# Designing a minibinder against a Nitrospira SCO family protein

A phenylalanine, set between a lysine and a glycine at the end of a helix, is the landmark of this site on an SCO family protein from Nitrospira sp. The starting design is a 63-residue minibinder. All structures and effects on binding here are computed, not measured.

Target sequence: MISSLFRLGFAFLIMSGGLSAVAEAATPVIPDVQVIDQDGVSYRLYSDLIKGKTVAITFLYTSCKTSCPAMTGLFGAVQHKLQGDAHLPVTLLSISVDPVTDRPAQLKAVANKFGAKPGWYFVTGSSPDVTRVLAAFDAKSPQRSDHPSVILVGNDATGQWARYFGLASVLTVMELIDSVNGSSSLRVPSTPD

Starting binder: DEEELMKEIIKILRKYFSDKEIEKIIKDRNGSIEALYYFAMASAKSDLEKNKLKDAKKNVQFI

A model of the two together, with the target as the first chain:
């Protein structure tokens, strides 16, 4: 008898994204790896670029054809908005996930194309260090090769962090920035503990 | 046709920015059509989200 004929097939309760296991991860521990920016300037990722600051972070590789240009254009629009508004300083970080190909010159070409101004860093590092950074920001979730674009927004001074999956709007990024700074309707949820 | 595409991009930008701002946006990106396209799309997506903020929040995880 073929058991596949009449399916049990109505027991699929699909939990929407609001039930994700975010509680598995604590505040991200950001490895203080050495990185180099689009101008050839070396930094320690945490100590120099993130510590005590409000940051927005995304990932790219310079040969990426659609999602990375869309994300970089978004950060360009966010930076334009930040320059026009009275805000606390916000650092923008674009971290290469292909450090073999993406050297300072390749990053500079992208930075120039998308209108980057001071306060927006395009960085690369060693392959092992980039792997550690990706792991830290993925909140210990298993990484899939088809993982969509991700944006991290955080206030290191307060420890408030948010992760957005997919391509956000300027409005969404600005509200996440205000949320981690304690001034948005997107208030950080109560601690579960 | 790049010239036609640029006209459409500027038309979108005029919904959100003054002509003075648009001039700066274009200059800062060296007239790159791709960069201006994605800038305009990010700005237009904000307009759509004003009425559907609940849907945008489904992609947010607080850590």
């Amino acid at each position: 008898m073929i058991s596949s004929l009449f399916r049990l097939g109505f027991a699929f309760l699909i939990m929407s994204g609001g039930l994700s296991a975010v509680a598995e991860a604590a505040t991200p521990v950001i490895p203080d790896v050495q990185v180099i920016d689009q101008d050839g300037v070396s930094y320690r990722l945490y100590s120099d670029l993130i510590k005590g600051k409000t940051v927005a972070i995304t990932f790219l590789y310079t040969s990426c054809k659609t999602s990375c240009p869309a994300m970089t254009g978004l950060f360009g629009a966010v930076q334009h908005k930040l320059q026009g508004d009275a805000h606390l300083p916000v650092t923008l970080l674009s971290i290469s996930v292909d450090p073999v190909t993406d050297r300072p010159a390749q990053l500079k070409a992208v930075a120039n194309k998308f209108g980057a101004k001071p306060g927006w860093y395009f960085v690369t590092g060693s392959s092992p260090d980039v792997t550690r950074v990706l792991a830290a920001f993925d909140a210990k979730s298993p990484q899939r090769s088809d993982h969509p674009s991700v944006i991290l927004v955080g206030n290191d001074a307060t420890g408030q962090w948010a992760r957005y999956f997919g391509l956000a709007s300027v409005l969404t990024v600005m509200e996440l920035i205000d949320s981690v700074n304690g001034s948005s309707s997107l208030r950080v949820p109560s601690t579960p503990d | 046709d790049e010239e036609e595409l640029m006209k459409e991009i500027i038309k979108i930008l005029r919904k959100y920015f003054s002509d003075k701002e648009i001039e700066k946006i274009i200059k800062d990106r060296n007239g790159s059509i791709e960069a201006l396209y994605y800038f305009a799309m990010a700005s237009a997506k904000s307009d759509l989200e004003k009425n559907k903020l609940k849907d945008a929040k489904k992609n947010v995880q607080f850590i």

The phenylalanine is the target's F114. The binder's second and third helices lie against it and the neighboring target surface from P69 to H80, with further contacts around target V170 and along the binder's C-terminal tail. Each variant edits the running best, initially the starting design, and is compared with it.

## 1. A35G/A42K

Both alanines sit in the binder's third helix, A35 against target K113 and F114, and A42 against target L74. When it comes to A35G/A42K, predicted binding gets much worse, and no reliable pose emerges. Glycine may loosen the helix, and lysine may force a long, charged chain against a hydrophobic surface, but the effects cannot be separated.

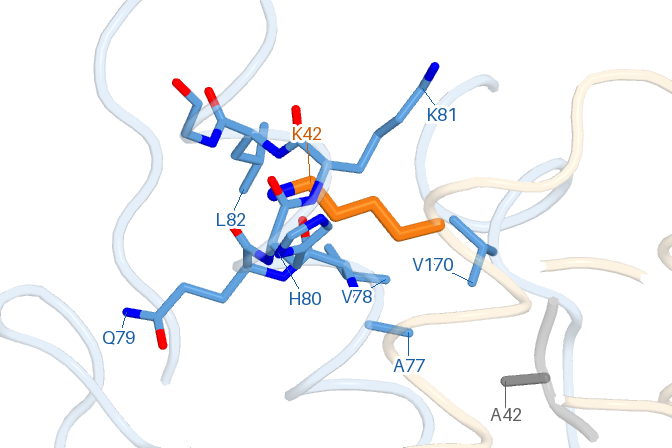
A42K, laid onto the earlier design's pose near target A77, H80 and V170, with the old side chain gray, the new one orange and target residues blue. Dashes in these pictures mark polar contacts in a single prediction; only those that persist from model to model count as bonds in the text.

## 2. K45E/S46H

In the loop after the third helix, K45 touches target A168 and S169, while S46 lies against target L171 and hydrogen-bonds to the backbone of V170 and L171. The sequence containing K45E/S46H is predicted to bind more tightly and becomes the running best. Neither new residue keeps a steady target contact, and the binder's tail loses contacts with target Y164 and F165. The contacts do not explain the gain.

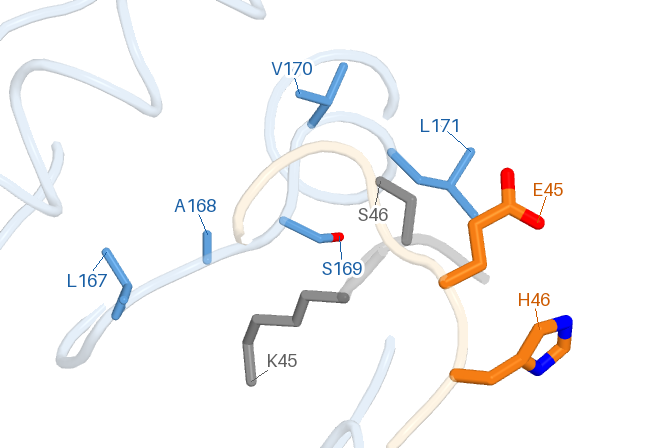
K45E and S46H beside target residues L167 to L171.

## 3. A42L/D47N

In the running best, A42 touches target L74 and makes a backbone hydrogen bond with target V170. D47, in the fourth helix, has no steady target contact. Predicted affinity for A42L/D47N is sharply down. Leucine reaches target G73 as well as L74, but the V170 bond disappears, the pose shifts, and binder R29 and F39 lose their contacts with target G76. Leucine is probably too bulky here, though D47N may contribute.

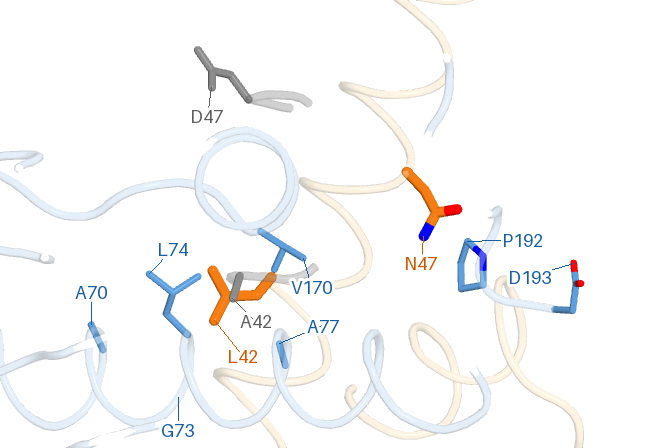
A42L and D47N, with target G73, L74, A77 and V170.

## 4. Y38L/A42V

Y38, in the third helix, covers target P69 and A70, a turn away from A42 and its contacts with target L74 and V170. With Y38L/A42V, modelled binding gets much worse. L38 keeps both partners and adds target F114, while V42 touches L74 and V170 without the backbone bond. Losing the flat ring, crowding position 42, or both may spoil the fit.

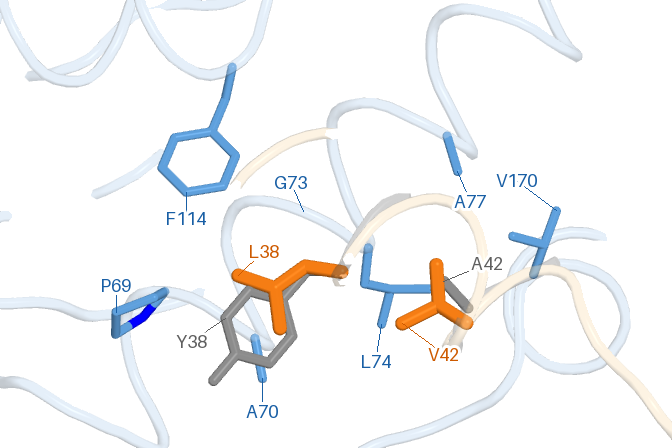
Y38L and A42V, with target P69, A70, L74, F114 and V170.

## 5. K15N/K50R

K15 is in the first helix and K50 in the fourth, and neither steadily touches the target. The K15N/K50R sequence is expected to bind more tightly and takes over as the running best, retaining K45E/S46H. The new residues make no steady contact either, but the pose shifts. Any benefit is presumably indirect, and cannot be assigned to one edit.

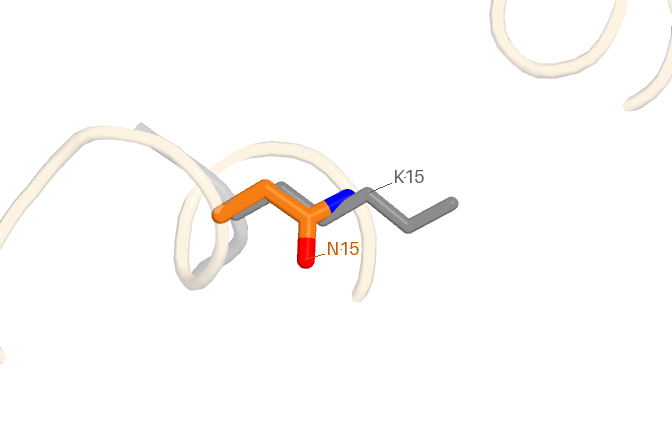
K15N, with no target residue close enough to be drawn.

## 6. S32N/Y38H

S32, in the loop before the third helix, rests against target K113, and Y38 covers target P69 and A70. Predicted affinity for S32N/Y38H is essentially flat, so the running best stands. Both new residues keep the same partners. Histidine, like tyrosine, offers a flat ring, which may be what the target's proline favors.

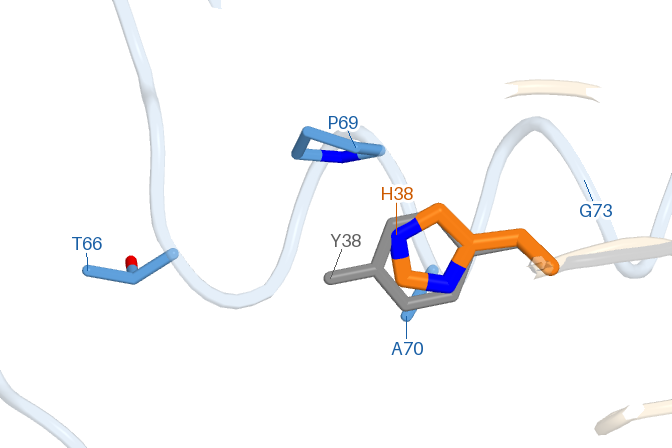
Y38H, with target T66, P69, A70 and G73.

## 7. R29T/A35Y

R29, in the second helix, lies along target F114 and G115, close to where A35 meets target K113 and F114. For R29T/A35Y, computed binding gets far worse. Threonine touches F114 but loses G115, and tyrosine gains no partner that alanine lacked. The likely trouble is too little reach at 29, too much bulk at 35, or both.

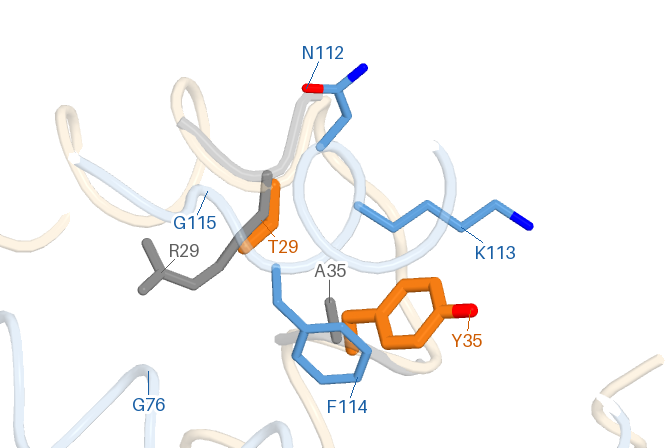
R29T and A35Y, with target K113, F114 and G115.

## 8. F17Y/S32N

F17, in the loop after the first helix, touches target H80, and S32 touches target K113. The sequence containing F17Y/S32N is predicted to bind about as tightly as the running best and is not kept. Y17 adds target K81, and N32 stays on K113. Binder E21 also leans on H80, and R29 hydrogen-bonds to the target's F114 backbone. These conservative edits seem tolerated, but the extra contacts bring no evident gain.

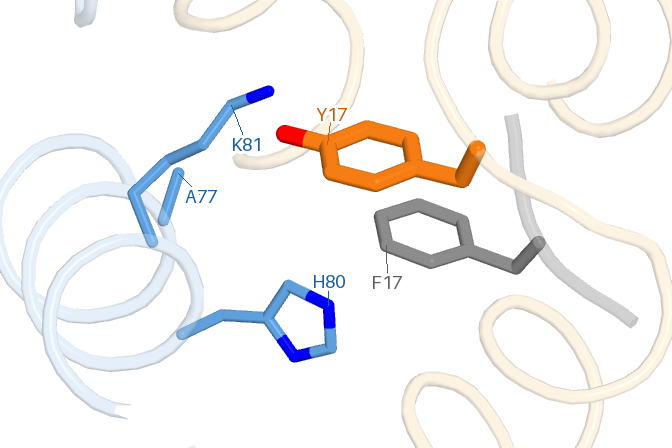
F17Y, with target A77, H80 and K81.

## 9. R29G/E45L

R29 lies along target F114 and G115, and in the running best E45 touches target L171. Expected affinity for R29G/E45L is far down, and the binder finds no convincing placement. Glycine removes the whole side chain facing F114 and may weaken the second helix, though the leucine could share responsibility.

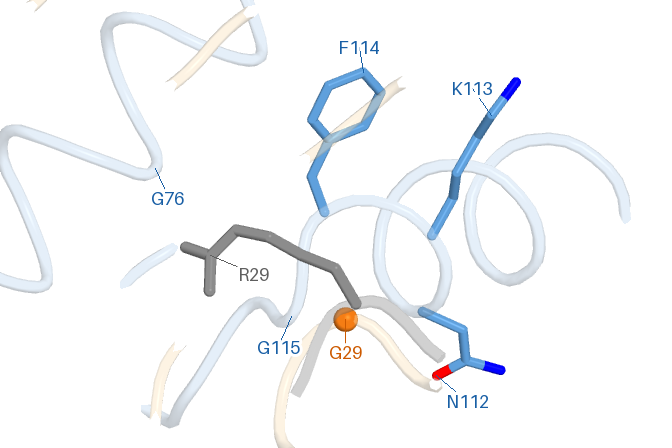
R29G, with target G76, K113, F114 and G115.

## 10. F39H/A42V

F39, in the third helix, spans target G76, A77 and H80, while A42 meets target L74 and V170. When it comes to F39H/A42V, predicted binding gets worse. H39 retains only A77, and binder R29 loses target G115. V42 keeps the backbone bond and adds target L167. The smaller, more polar ring at 39 probably covers the target helix less well, although valine's part is unresolved.

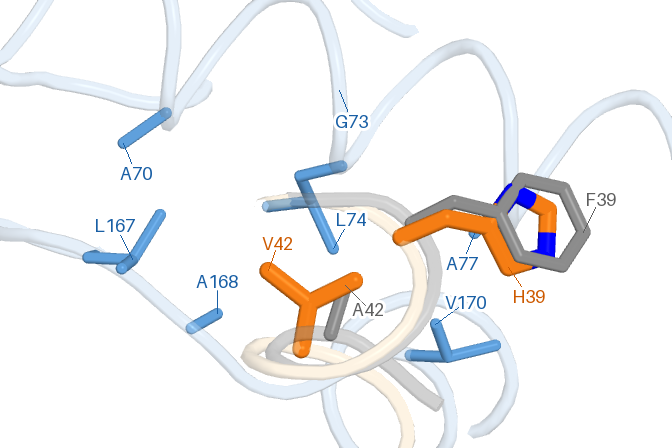
F39H and A42V, with target L74, A77, L167 and V170.

## 11. R29K/A42T

R29 contacts target F114 and G115, and A42 contacts target L74 and the V170 backbone. The R29K/A42T sequence is predicted to bind much more loosely, with no dependable pose. Lysine preserves the charge but lacks arginine's flat guanidinium group, while threonine adds a branch at 42. This variant alone cannot tell which matters.

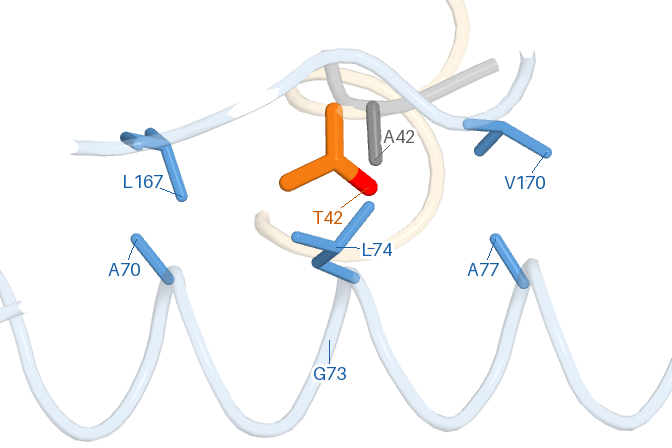
A42T, with target G73, L74, L167 and V170.

## 12. E34I/Y38V

E34, in the third helix, forms a salt bridge with target K113, and Y38 covers target P69 and A70. Modelled affinity for E34I/Y38V is steeply down, and the placement becomes uncertain. The pair removes a charge partner and a ring, and introduces two beta-branched residues that favor helices less. Any of these could contribute.

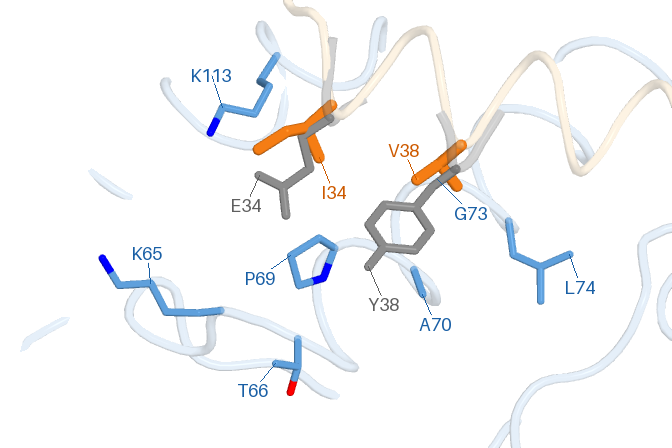
E34I and Y38V, with target P69, A70 and K113.

## 13. A35L/E45I

A35 sits against target K113 and F114, and E45 against target L171. With A35L/E45I, expected binding gets much worse, leaving no trustworthy pose. Glycine, tyrosine and leucine at 35 have all accompanied large predicted losses, suggesting a snug space suited to alanine, though each came with a second edit.

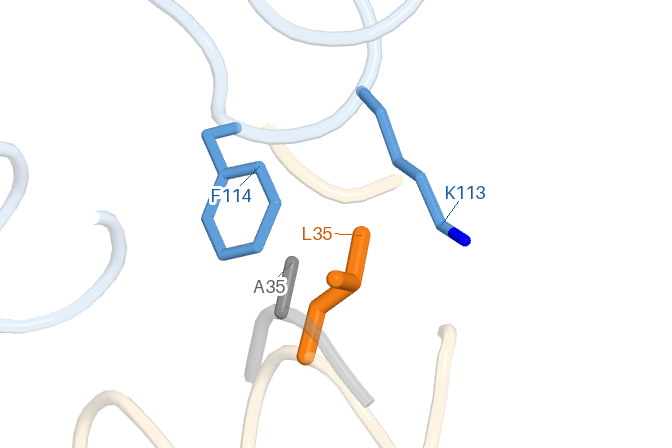
A35L, with target K113 and F114.

## 14. F17Y/A42T

F17 touches target H80, and A42 meets target L74 and V170. The sequence containing F17Y/A42T is predicted to bind with roughly unchanged tightness and is not carried forward. Y17 stays on H80, and T42 keeps the backbone bond while adding target L167. Binder E21 leans on H80, and I63's backbone hydrogen-bonds to target K113. Threonine can apparently fit at 42, making R29K the likelier problem in variant 11.

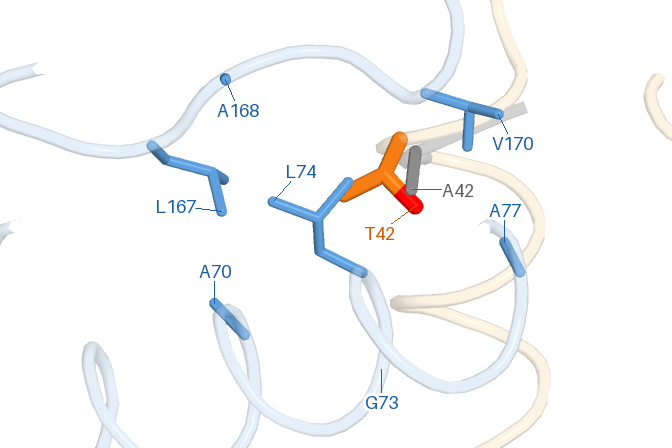
A42T, with target L74, A77, L167 and V170.

## 15. E34M/Y38Q

E34 pairs with target K113, and Y38 lies over target P69 and A70. Computed affinity for E34M/Y38Q is down. M34 gives up the salt bridge and touches target P69 and F114, while Q38 keeps tyrosine's partners. Binder R29 and N30 gain hydrogen bonds to the target backbone at F114 and N112, respectively. These apparently fail to make up for the lost charge pair, the lost ring, or both.

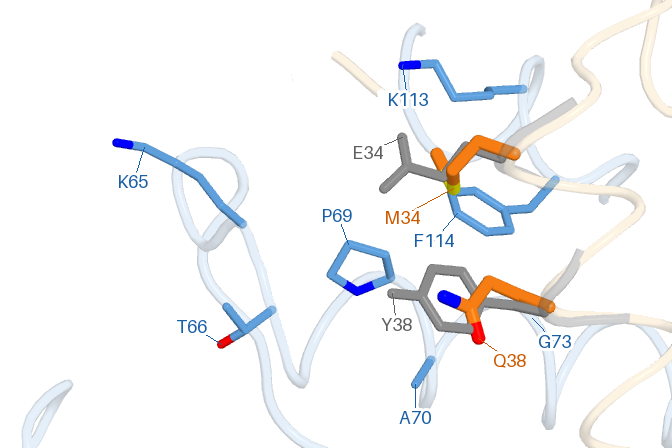
E34M and Y38Q, with target P69, A70, K113 and F114.

## 16. S32N/F39D

S32 touches target K113, and F39 spans target G76, A77 and H80. For S32N/F39D, predicted binding gets far worse, and no credible pose remains. S32N was tolerated in variants 6 and 8, so F39D is the likely cause. It puts a short, charged side chain where a broad hydrophobic ring covered the target helix.

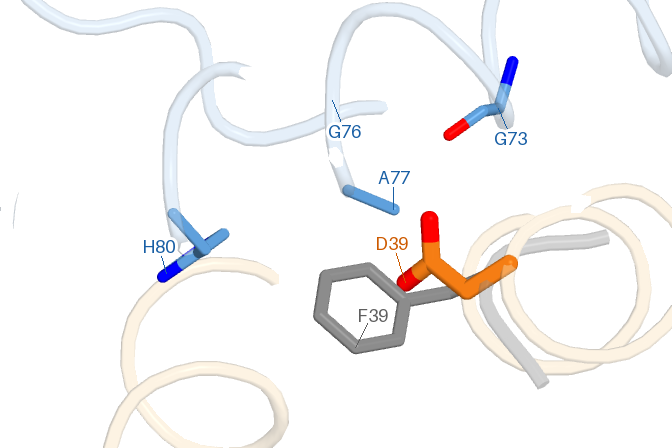
F39D, with target G73, G76, A77 and H80.

## 17. S32D/E45L

These two loop residues flank the third helix, S32 touching target K113 and E45 touching target L171. The S32D/E45L sequence is expected to bind more loosely. D32 gains a salt bridge with K113, but the pose shifts, with L45 moving to target S169 and binder H46 taking up L171. The contacts offer no clear cause, although every hydrophobic replacement at 45 has accompanied a predicted loss.

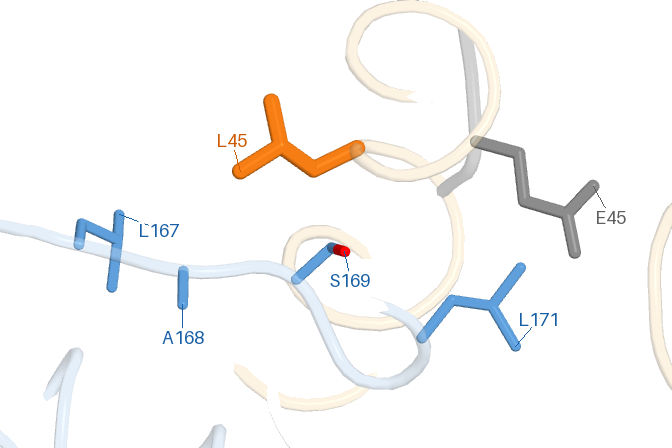
E45L, with target L167, A168, S169 and L171.

## 18. R29Y/S32A

R29 lies along target F114 and G115, and S32 rests on target K113. Predicted affinity for R29Y/S32A is far down. Y29 keeps both partners and hydrogen-bonds to the F114 backbone, while A32 only grazes K113. Arginine's combination of shape and charge may be hard to replace, but the weakened contact at 32 could also matter.

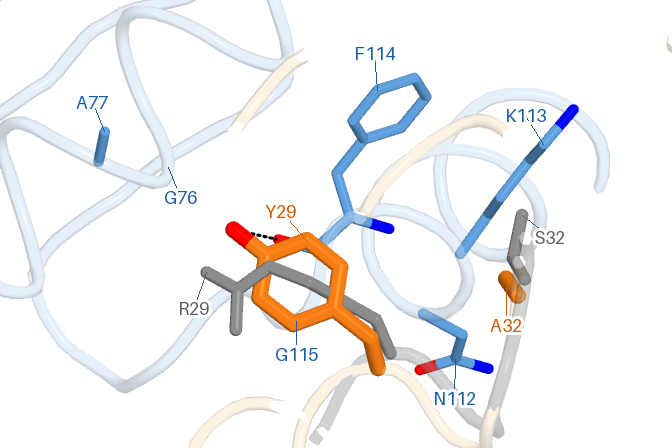
R29Y and S32A, with target N112, K113, F114 and G115.

## The resulting design

The best design overall is variant 5, carrying K15N/K45E/S46H/K50R. It is predicted to bind better than the start, and its interface is confidently modelled.

Final sequence: DEEELMKEIIKILRNYFSDKEIEKIIKDRNGSIEALYYFAMASAEHDLERNKLKDAKKNVQFI

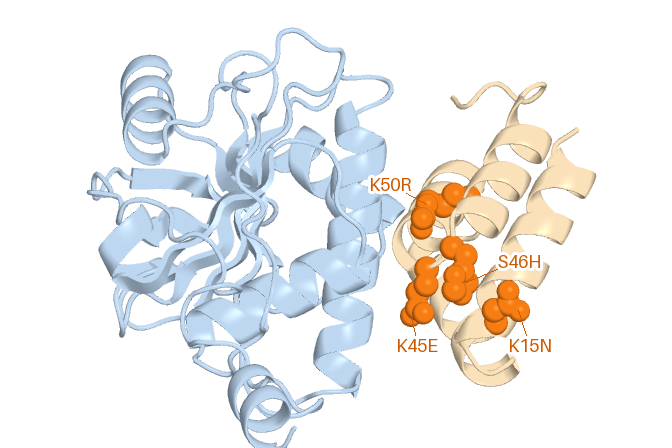
The final complex, with the target pale blue, the binder pale orange and the side chains that differ from the start as orange spheres.

## What this target wants

The predictions favor keeping the contact face of the binder's second and third helices, though paired edits make each preference an inference. Around target K113 and F114, they favor arginine at binder position 29, glutamate at 34, alanine at 35, and serine or asparagine at 32. Binder D28 adds a salt bridge to target K117, and F17, E21 and I25 surround target H80, but of these only position 17 was varied, and it accepts tyrosine.

Position 38 appears to need a flat ring, tyrosine or histidine, over target P69 and A70. Position 39 favors phenylalanine across target G76, A77 and H80. Position 42 suits alanine or threonine, small enough to sit by target L74 and keep the backbone bond to V170.

The predictions argue against replacing R29, resizing A35, or putting leucine or lysine at 42, polar residues at 39, or hydrophobic residues at 34 or 45. Extra contacts alone do not signal better predicted binding. Both gains came from edit pairs outside the two contact helices, K45E/S46H and K15N/K50R, for reasons the contacts leave open.